Researcher: A glutamate on a helix of the target, a bacterial DUF4160 domain-containing protein, takes hydrogen bonds from both side chain and backbone of a nanobody binder.

The target is: MPTLRIDGYKFRFYSSDQLEPQHVHVLRDKNVAKIWLRPVSVQYNRGYRSEELNAILRLTRENQAVLLEAWYGYFSK

The starting nanobody, numbered sequentially like the target, is: QVQLVESGGGLVQAGGSLRLSCAASGYKISKSSMGWYRQAPGKERELVAGIFGYIPEPYYADSVKGRFTISRDNAKNTVYLQMNSLKPEDTAVYYCAANFSEDDIKTYWGQGTQVTVSS

In silico complex, binder last:
């Protein structure tokens, strides 16, 4: 499963995600958020404080092109 | 040193067209993810079109699909955004971005170019 590292976070895609709209899991330490990519918004958050989650959303928006390429490259065969 | 320079913004009437250019230096764009983003006052920056290094089909946000076209000229190391049928809602600063990968993803941004669509 591909993982991109951005600004100290792991942006990870799982093989079971193929039937859902484009999204990514953002992991650091024991925290995880599931973030939609079209448009960027939070599906769920486990452990991140609101301020850090907002920073993750900004980071995801700013890197949306490369994240979408990773999604399409992983699931498009 | 990587630099991205946008140009082609301006004032245009609704229904008009503009072509934005993003000239890159210090890096060859042929295999990178690149995108045009926009930010209207008081709104979050959003991806409007993406062109990929390893996937032939570009990405478009639903709000611009059918009206905007992203393209790349590798010989000129430049990415374009052709914007047709412009609407007042398209008014924003448009930014070009490129992603470079080594151990961590790095994103480089241009300075932005203003697009204003009057009714």
């Amino acid at each position: 499963m591909p993982t991109l590292r951005i600004d100290g976070y792991k942006f990870r895609f799982y093989s079971s995600d193929q039937l859902e709209p484009q999204h990514v899991h953002v992991l650091r330490d024991k925290n995880v958020a599931k973030i939609w990519l079209r448009p960027v918004s939070v599906q769920y958050n486990r452990g991140y404080r609101s301020e850090e989650l907002n920073a993750i959303l900004r980071l995801t928006r700013e890197n949306q092109a490369v994240l979408l390429e990773a999604w399409y490259g992983y699931f498009s065969k | 040193q990587v630099q991205l320079v946008e140009s082609g913004g301006g004032l245009v009437q609704a229904g008009g067209s503009l072509r934005l250019s993003c000239a890159a230096s210090g890096y060859k764009i042929s295999k990178s993810s690149m995108g045009w983003y926009r930010q209207a006052p008081g709104k979050e920056r959003e991806l409007v079109a993406g062109i990929f290094g390893y996937i032939p089909e570009p990405y478009y946000a639903d709000s611009v699909k059918g009206r905007f076209t992203i393209s790349r000229d590798n010989a000129k190391n430049t990415v374009y955004l052709q914007m047709n049928s412009l609407k007042p809602e398209d008014t924003a600063v448009y930014y070009c971005a490129a992603n470079f990968s080594e151990d961590d993803i790095k994103t480089y941004w241009g300075q932005g170019t203003q697009v204003t669509v009057s009714s």

How does it sit?

Modeller: The structures are computed, so every effect on binding is a prediction too. That glutamate is the target's Glu69. The nanobody covers its helix, while CDR3 reaches a target strand from Leu4 to Ile6.

Researcher: In the binder, CDR1's Ser33 touches the target's Val66 and hydrogen-bonds to Glu69, and CDR2's Phe52 rests on Glu69 and Tyr72. Does Ser33Met+Phe52Tyr tighten or loosen the modelled complex?

Modeller: It loosens it greatly. No reliable pose emerges, and this step cannot divide the blame between the substitutions.

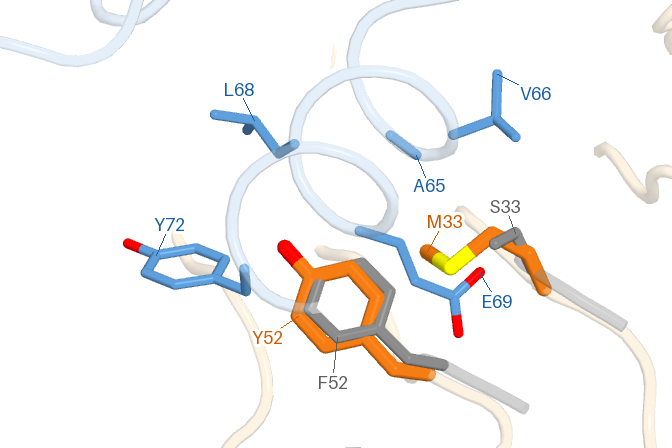
Ser33Met+Phe52Tyr near Val66, Glu69 and Tyr72, with old side chains gray, new ones orange and target residues blue. Here and below, any dashes link polar atoms that lie close in one sampled model; only those that persist from model to model count as bonds in the text.

Researcher: Would Phe52Gly alone, removing that ring from Glu69 and Tyr72, be worth keeping?

Modeller: No, predicted binding declines sharply. Again the pose is uncertain. Glycine probably leaves a gap against the helix.

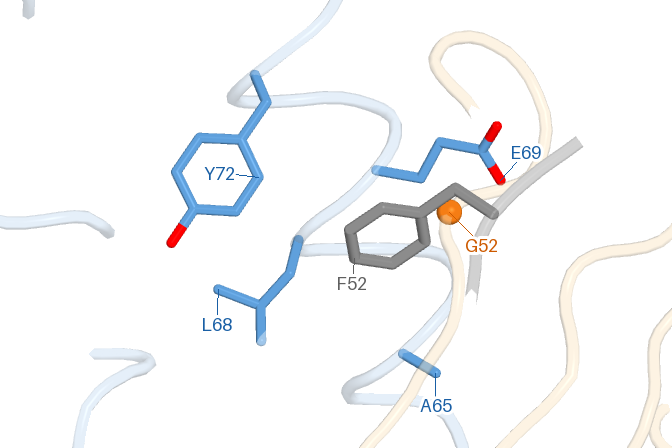
Phe52Gly laid onto the earlier design's pose, near Leu68, Glu69 and Tyr72.

Researcher: The binder's Asp103, in CDR3, only grazes the target's Arg5. With Asp103Gly, would it hold on more firmly?

Modeller: Yes, more firmly in the model, making this the best design so far. Gly103 has no lasting target contact, so contacts don't explain the gain. Perhaps the loop settles more easily.

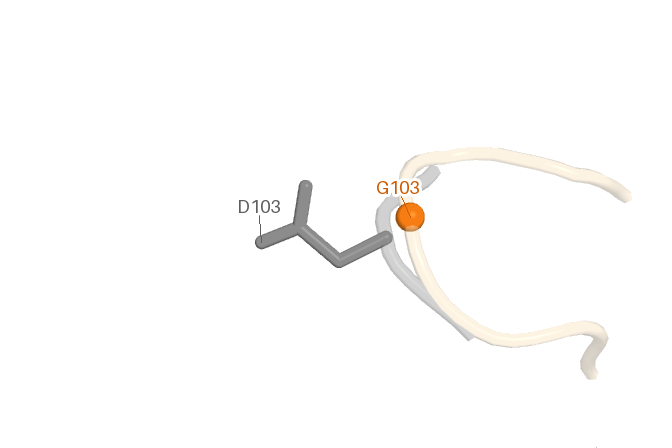
Asp103Gly, with no target residue close enough to be drawn.

Researcher: Also in CDR3, Asn99 lies against the target's Val66. Does Asn99Ser impair binding?

Modeller: No, it improves predicted binding and is carried forward. Serine touches the same valine, and its smaller side chain may simply fit better.

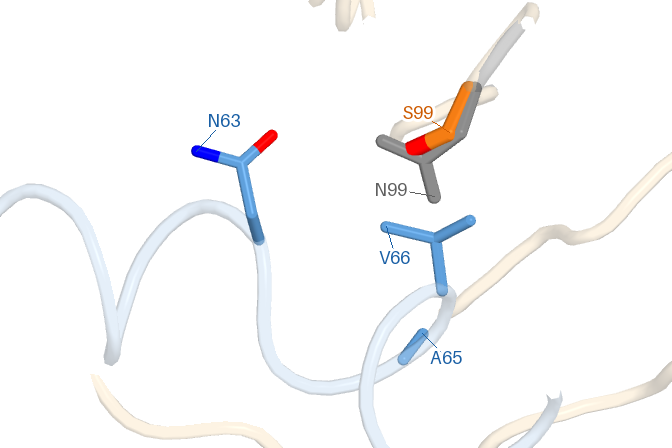
Asn99Ser beside the target's Asn63, Ala65 and Val66.

Researcher: CDR2's Tyr54 hydrogen-bonds through its backbone to the target's Glu69. Is Tyr54Arg better, worse or a tie?

Modeller: A predicted tie, so tyrosine stays. Arginine makes the same backbone bond, which presumably depends little on the side chain.

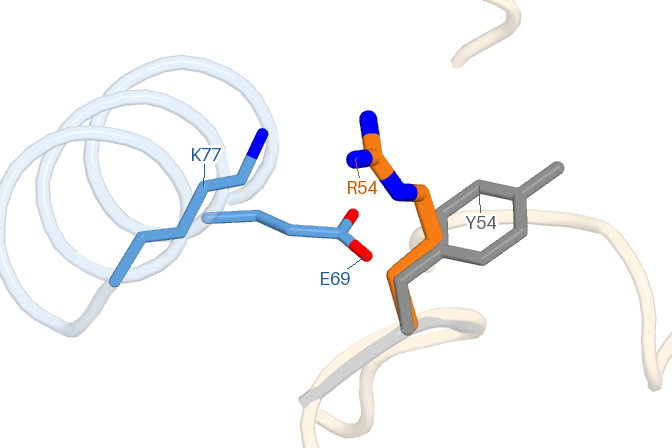
Tyr54Arg with the target's Glu69 and Lys77.

Researcher: Back to the binder's Phe52, on Glu69 and Tyr72. Say whether Phe52Tyr alone raises binding.

Modeller: It doesn't; it lowers predicted binding and is dropped. The ring keeps Glu69 but loses the target's Tyr72. The added hydroxyl may be hard to accommodate and shift the ring.

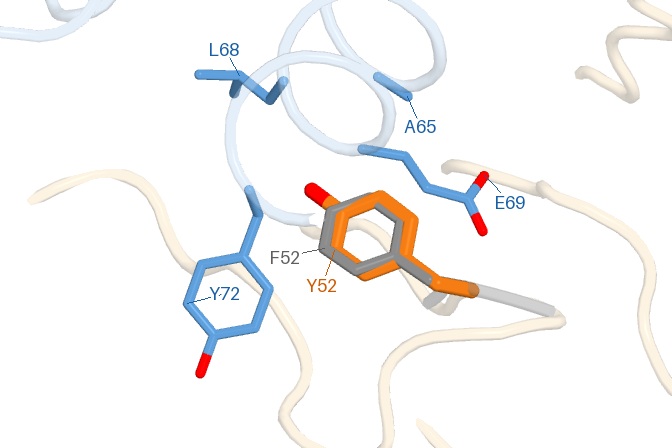
Phe52Tyr near the target's Leu68, Glu69 and Tyr72.

Researcher: Does Ser33Arg, replacing the binder's serine that touches Val66 and bonds to Glu69, tighten or loosen the complex?

Modeller: It loosens the modelled complex greatly. Arginine touches both target residues and even forms a salt bridge with Glu69. Its bulk probably costs more than the charge pairing returns.

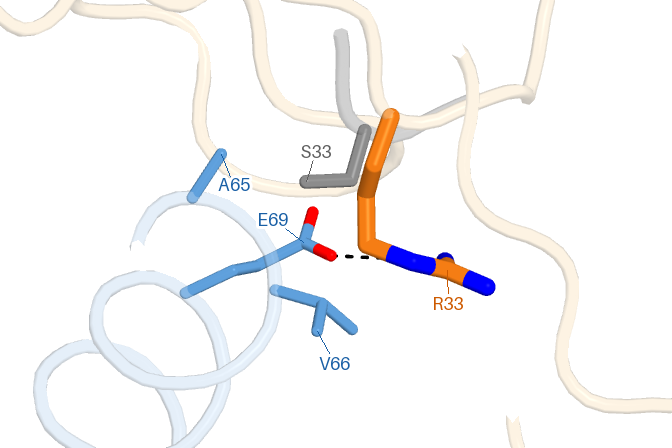
Ser33Arg against the target's Ala65, Val66 and Glu69.

Researcher: CDR3's Thr107 hydrogen-bonds to the target's Asn63. Would Thr107Val be worth adopting?

Modeller: No, predicted binding falls steeply. Valine merely brushes Glu62 and Asn63, and the binder's Ile105 loses the target's Val66. Valine resembles threonine in shape but lacks the hydroxyl, so that bond likely anchors the loop.

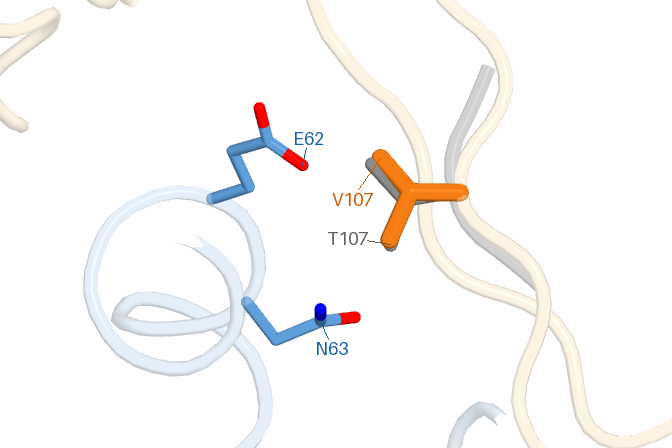
Thr107Val beside the target's Glu62 and Asn63.

Researcher: Would the binder grip more firmly with Ser33Tyr, putting a ring where serine meets Val66 and Glu69?

Modeller: No, far less firmly in the model, so serine stays. Tyrosine touches both target residues but loses the hydrogen bond. As with arginine, the space seems too tight.

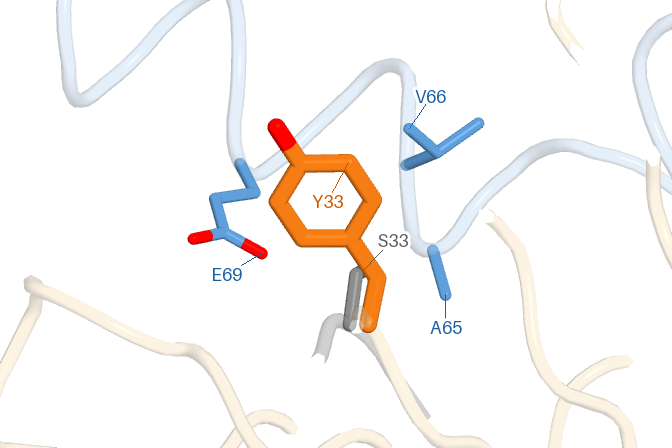
Ser33Tyr against the target's Ala65, Val66 and Glu69.

Researcher: In CDR3, Ser101 has no steady partner, while Ile105 touches the target's Leu4, Ile6 and Val66 and pairs backbones with Arg5. Does Ser101Arg+Ile105Val impair binding?

Modeller: No, predicted binding improves, and both enter the best design so far. Val105 gives up Val66 but keeps the strand contacts, while Arg101 reaches Leu4 and Val66. They may share that nonpolar patch well, though neither earns separate credit.

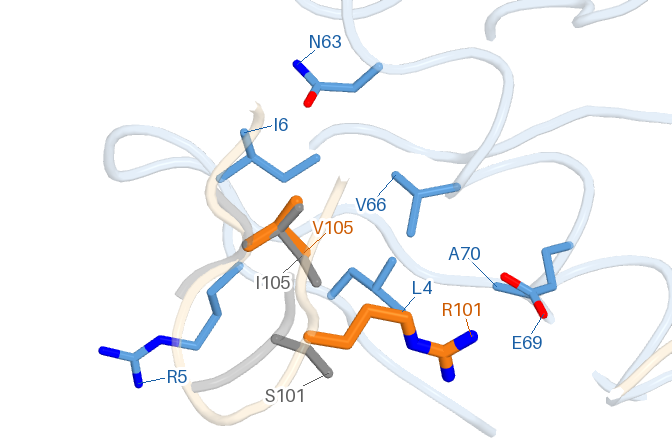
Ser101Arg+Ile105Val near the target's Leu4, Arg5, Ile6 and Val66.

Researcher: The binder's Tyr54 still bonds to Glu69 through its backbone. How would you tag Tyr54Arg on this background?

Modeller: Another predicted tie, and it isn't kept. The backbone bond persists, and the positive charge finds no salt bridge.

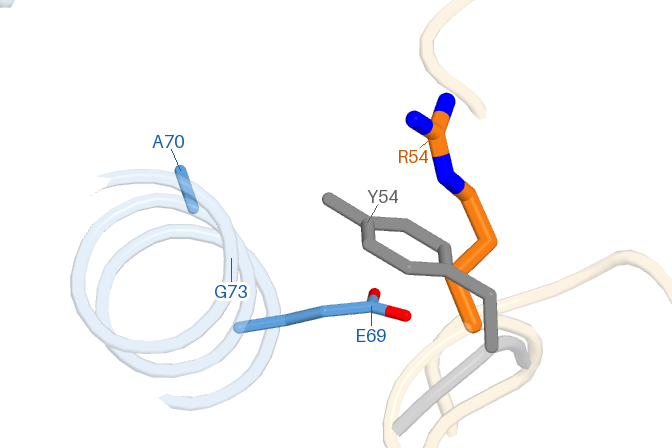
Tyr54Arg near the target's Glu69, Ala70 and Gly73.

Researcher: The binder's Ser33 meets Val66 and Glu69, Tyr54 bonds to Glu69, and Val105 holds the target's strand. Does Ser33Asp+Tyr54Arg+Val105Ile raise binding?

Modeller: It doesn't; the prediction worsens, so none is kept. Ile105 regains Val66 and the binder's Arg101 pairs with Glu69, but Asp33 puts negative charge beside that glutamate. CDR2 loses its backbone bonds to Glu69, and Phe52 loses Tyr72. Repulsion is a plausible cause, though it isn't isolated.

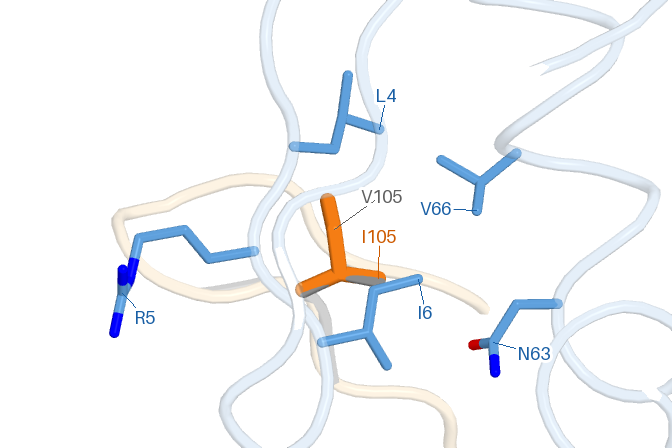
Val105Ile, one of this step's substitutions, near the target's Leu4, Arg5, Ile6 and Val66.

Researcher: Does Tyr54Asn, at that same backbone link to the target's Glu69, tighten or loosen things?

Modeller: Neither; predicted binding is about unchanged, and tyrosine remains. Asparagine keeps the bond too, again suggesting that this side chain matters little.

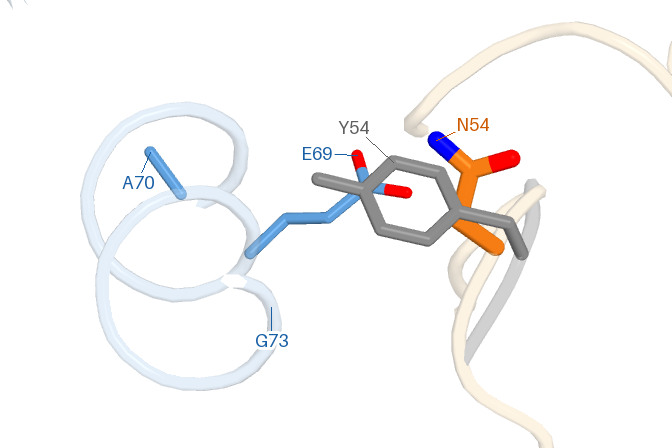
Tyr54Asn near the target's Glu69, Ala70 and Gly73.

Researcher: The binder's Ser33, Phe52 and Tyr54 all meet Glu69, with the serine also on Val66 and the phenylalanine on Tyr72. Would Ser33Thr+Phe52Leu+Tyr54Arg be worth keeping?

Modeller: Yes, predicted binding improves, and it becomes the best design so far. Thr33 keeps serine's contacts and adds the target's Ala65. Leu52 spreads over Ala65, Leu68, Glu69 and Tyr72, and the binder's Arg101 forms a salt bridge with Glu69. Arg54 has no steady contact, and the binder loses Gly53's bond to Glu69 and Asp62's salt bridge with the target's Arg38. Closer nonpolar packing may outweigh those losses, but the credit belongs to the combination.

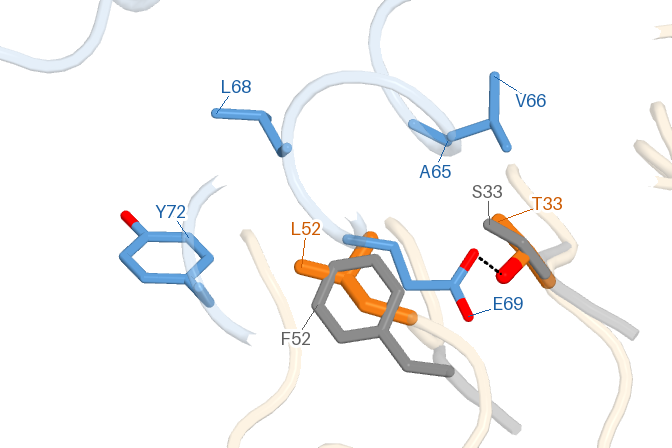
Ser33Thr+Phe52Leu against the target's Ala65, Val66, Leu68, Glu69 and Tyr72.

Researcher: In CDR3, Ser99 touches the target's Val66 and Thr107 bonds to Asn63. Would Ser99Arg+Thr107Pro give a firmer hold?

Modeller: No, the predicted hold is much weaker, and both are discarded. Arg99 still touches Val66, but proline cannot supply the bond to Asn63. The binder's Arg101 loses Val66 and Glu69, and Val105 loses Leu4, although its Lys106 gains a salt bridge with the target's Asp7. Either substitution could be distorting the loop.

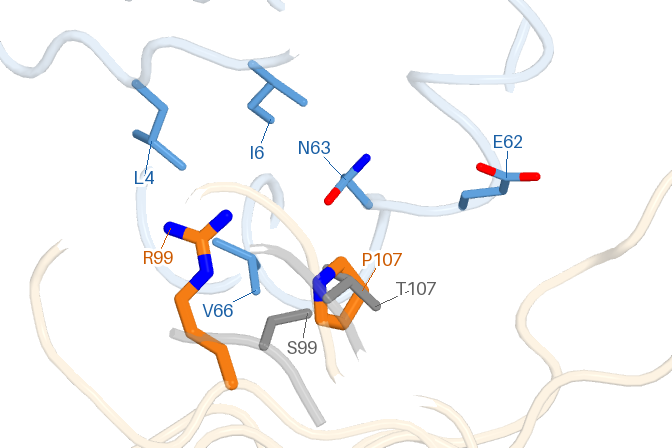
Ser99Arg+Thr107Pro near the target's Glu62, Asn63 and Val66.

Researcher: The binder's Leu52 covers Ala65, Leu68, Glu69 and Tyr72. Does Leu52Gly impair binding?

Modeller: Yes, predicted binding is impaired, so leucine stays. Glycine hardly reaches Glu69, and the binder's Arg101 loses its salt bridge. Its Gly53 and Asp62 recover their bonds and Thr33 settles against Glu69, but these apparently cannot replace the lost packing.

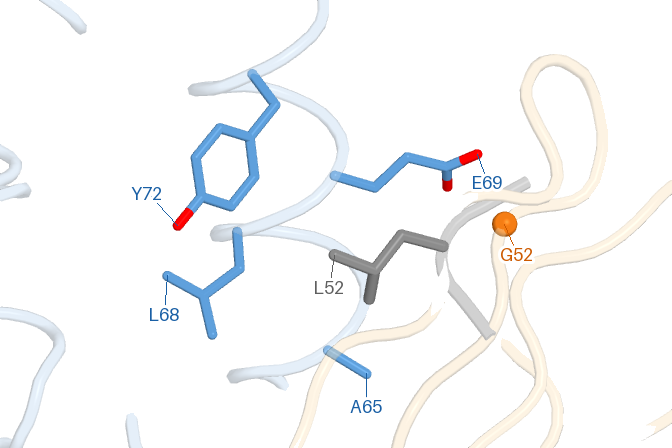
Leu52Gly near the target's Ala65, Leu68, Glu69 and Tyr72.

Researcher: Which design is best overall?

Modeller: The one with Ser33Thr+Phe52Leu+Tyr54Arg+Asn99Ser+Ser101Arg+Asp103Gly+Ile105Val, predicted to bind far better than the start, with a confidently modelled interface.

Its sequence is: QVQLVESGGGLVQAGGSLRLSCAASGYKISKSTMGWYRQAPGKERELVAGILGRIPEPYYADSVKGRFTISRDNAKNTVYLQMNSLKPEDTAVYYCAASFREGDVKTYWGQGTQVTVSS

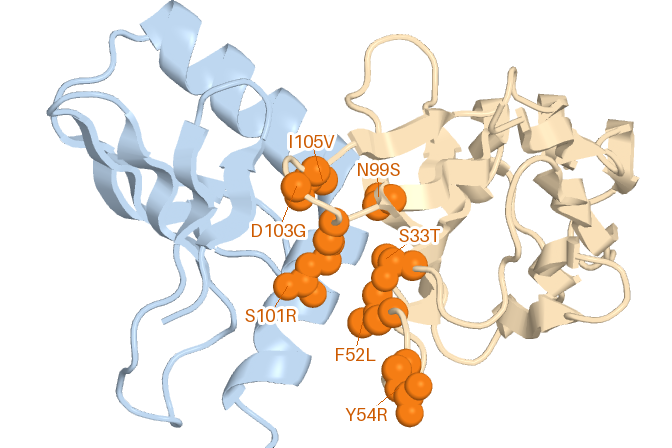
The final complex, with the target pale blue, the binder pale orange and side chains that differ from the start as orange spheres.

Researcher: What does this target want from a binder?

Modeller: Along the helix, the predictions favor a small hydroxyl side chain at binder position 33 for Glu69, a nonpolar one such as leucine at 52 reaching Tyr72, serine at 99 against Val66, and threonine at 107 for Asn63. They also favor glycine at 103, and Arg101 together with Val105, which pairs with the target's strand. Position 54 is tolerant.

The binder's Asp104 pairs with Arg5, and its framework residues Tyr37, Glu44, Leu47 and Trp109 hold the helix from Arg61 to Ala65, though no step varies them. The predictions argue against bulk or, less certainly, negative charge at 33, glycine or tyrosine at 52, and losing the hydroxyl at 107.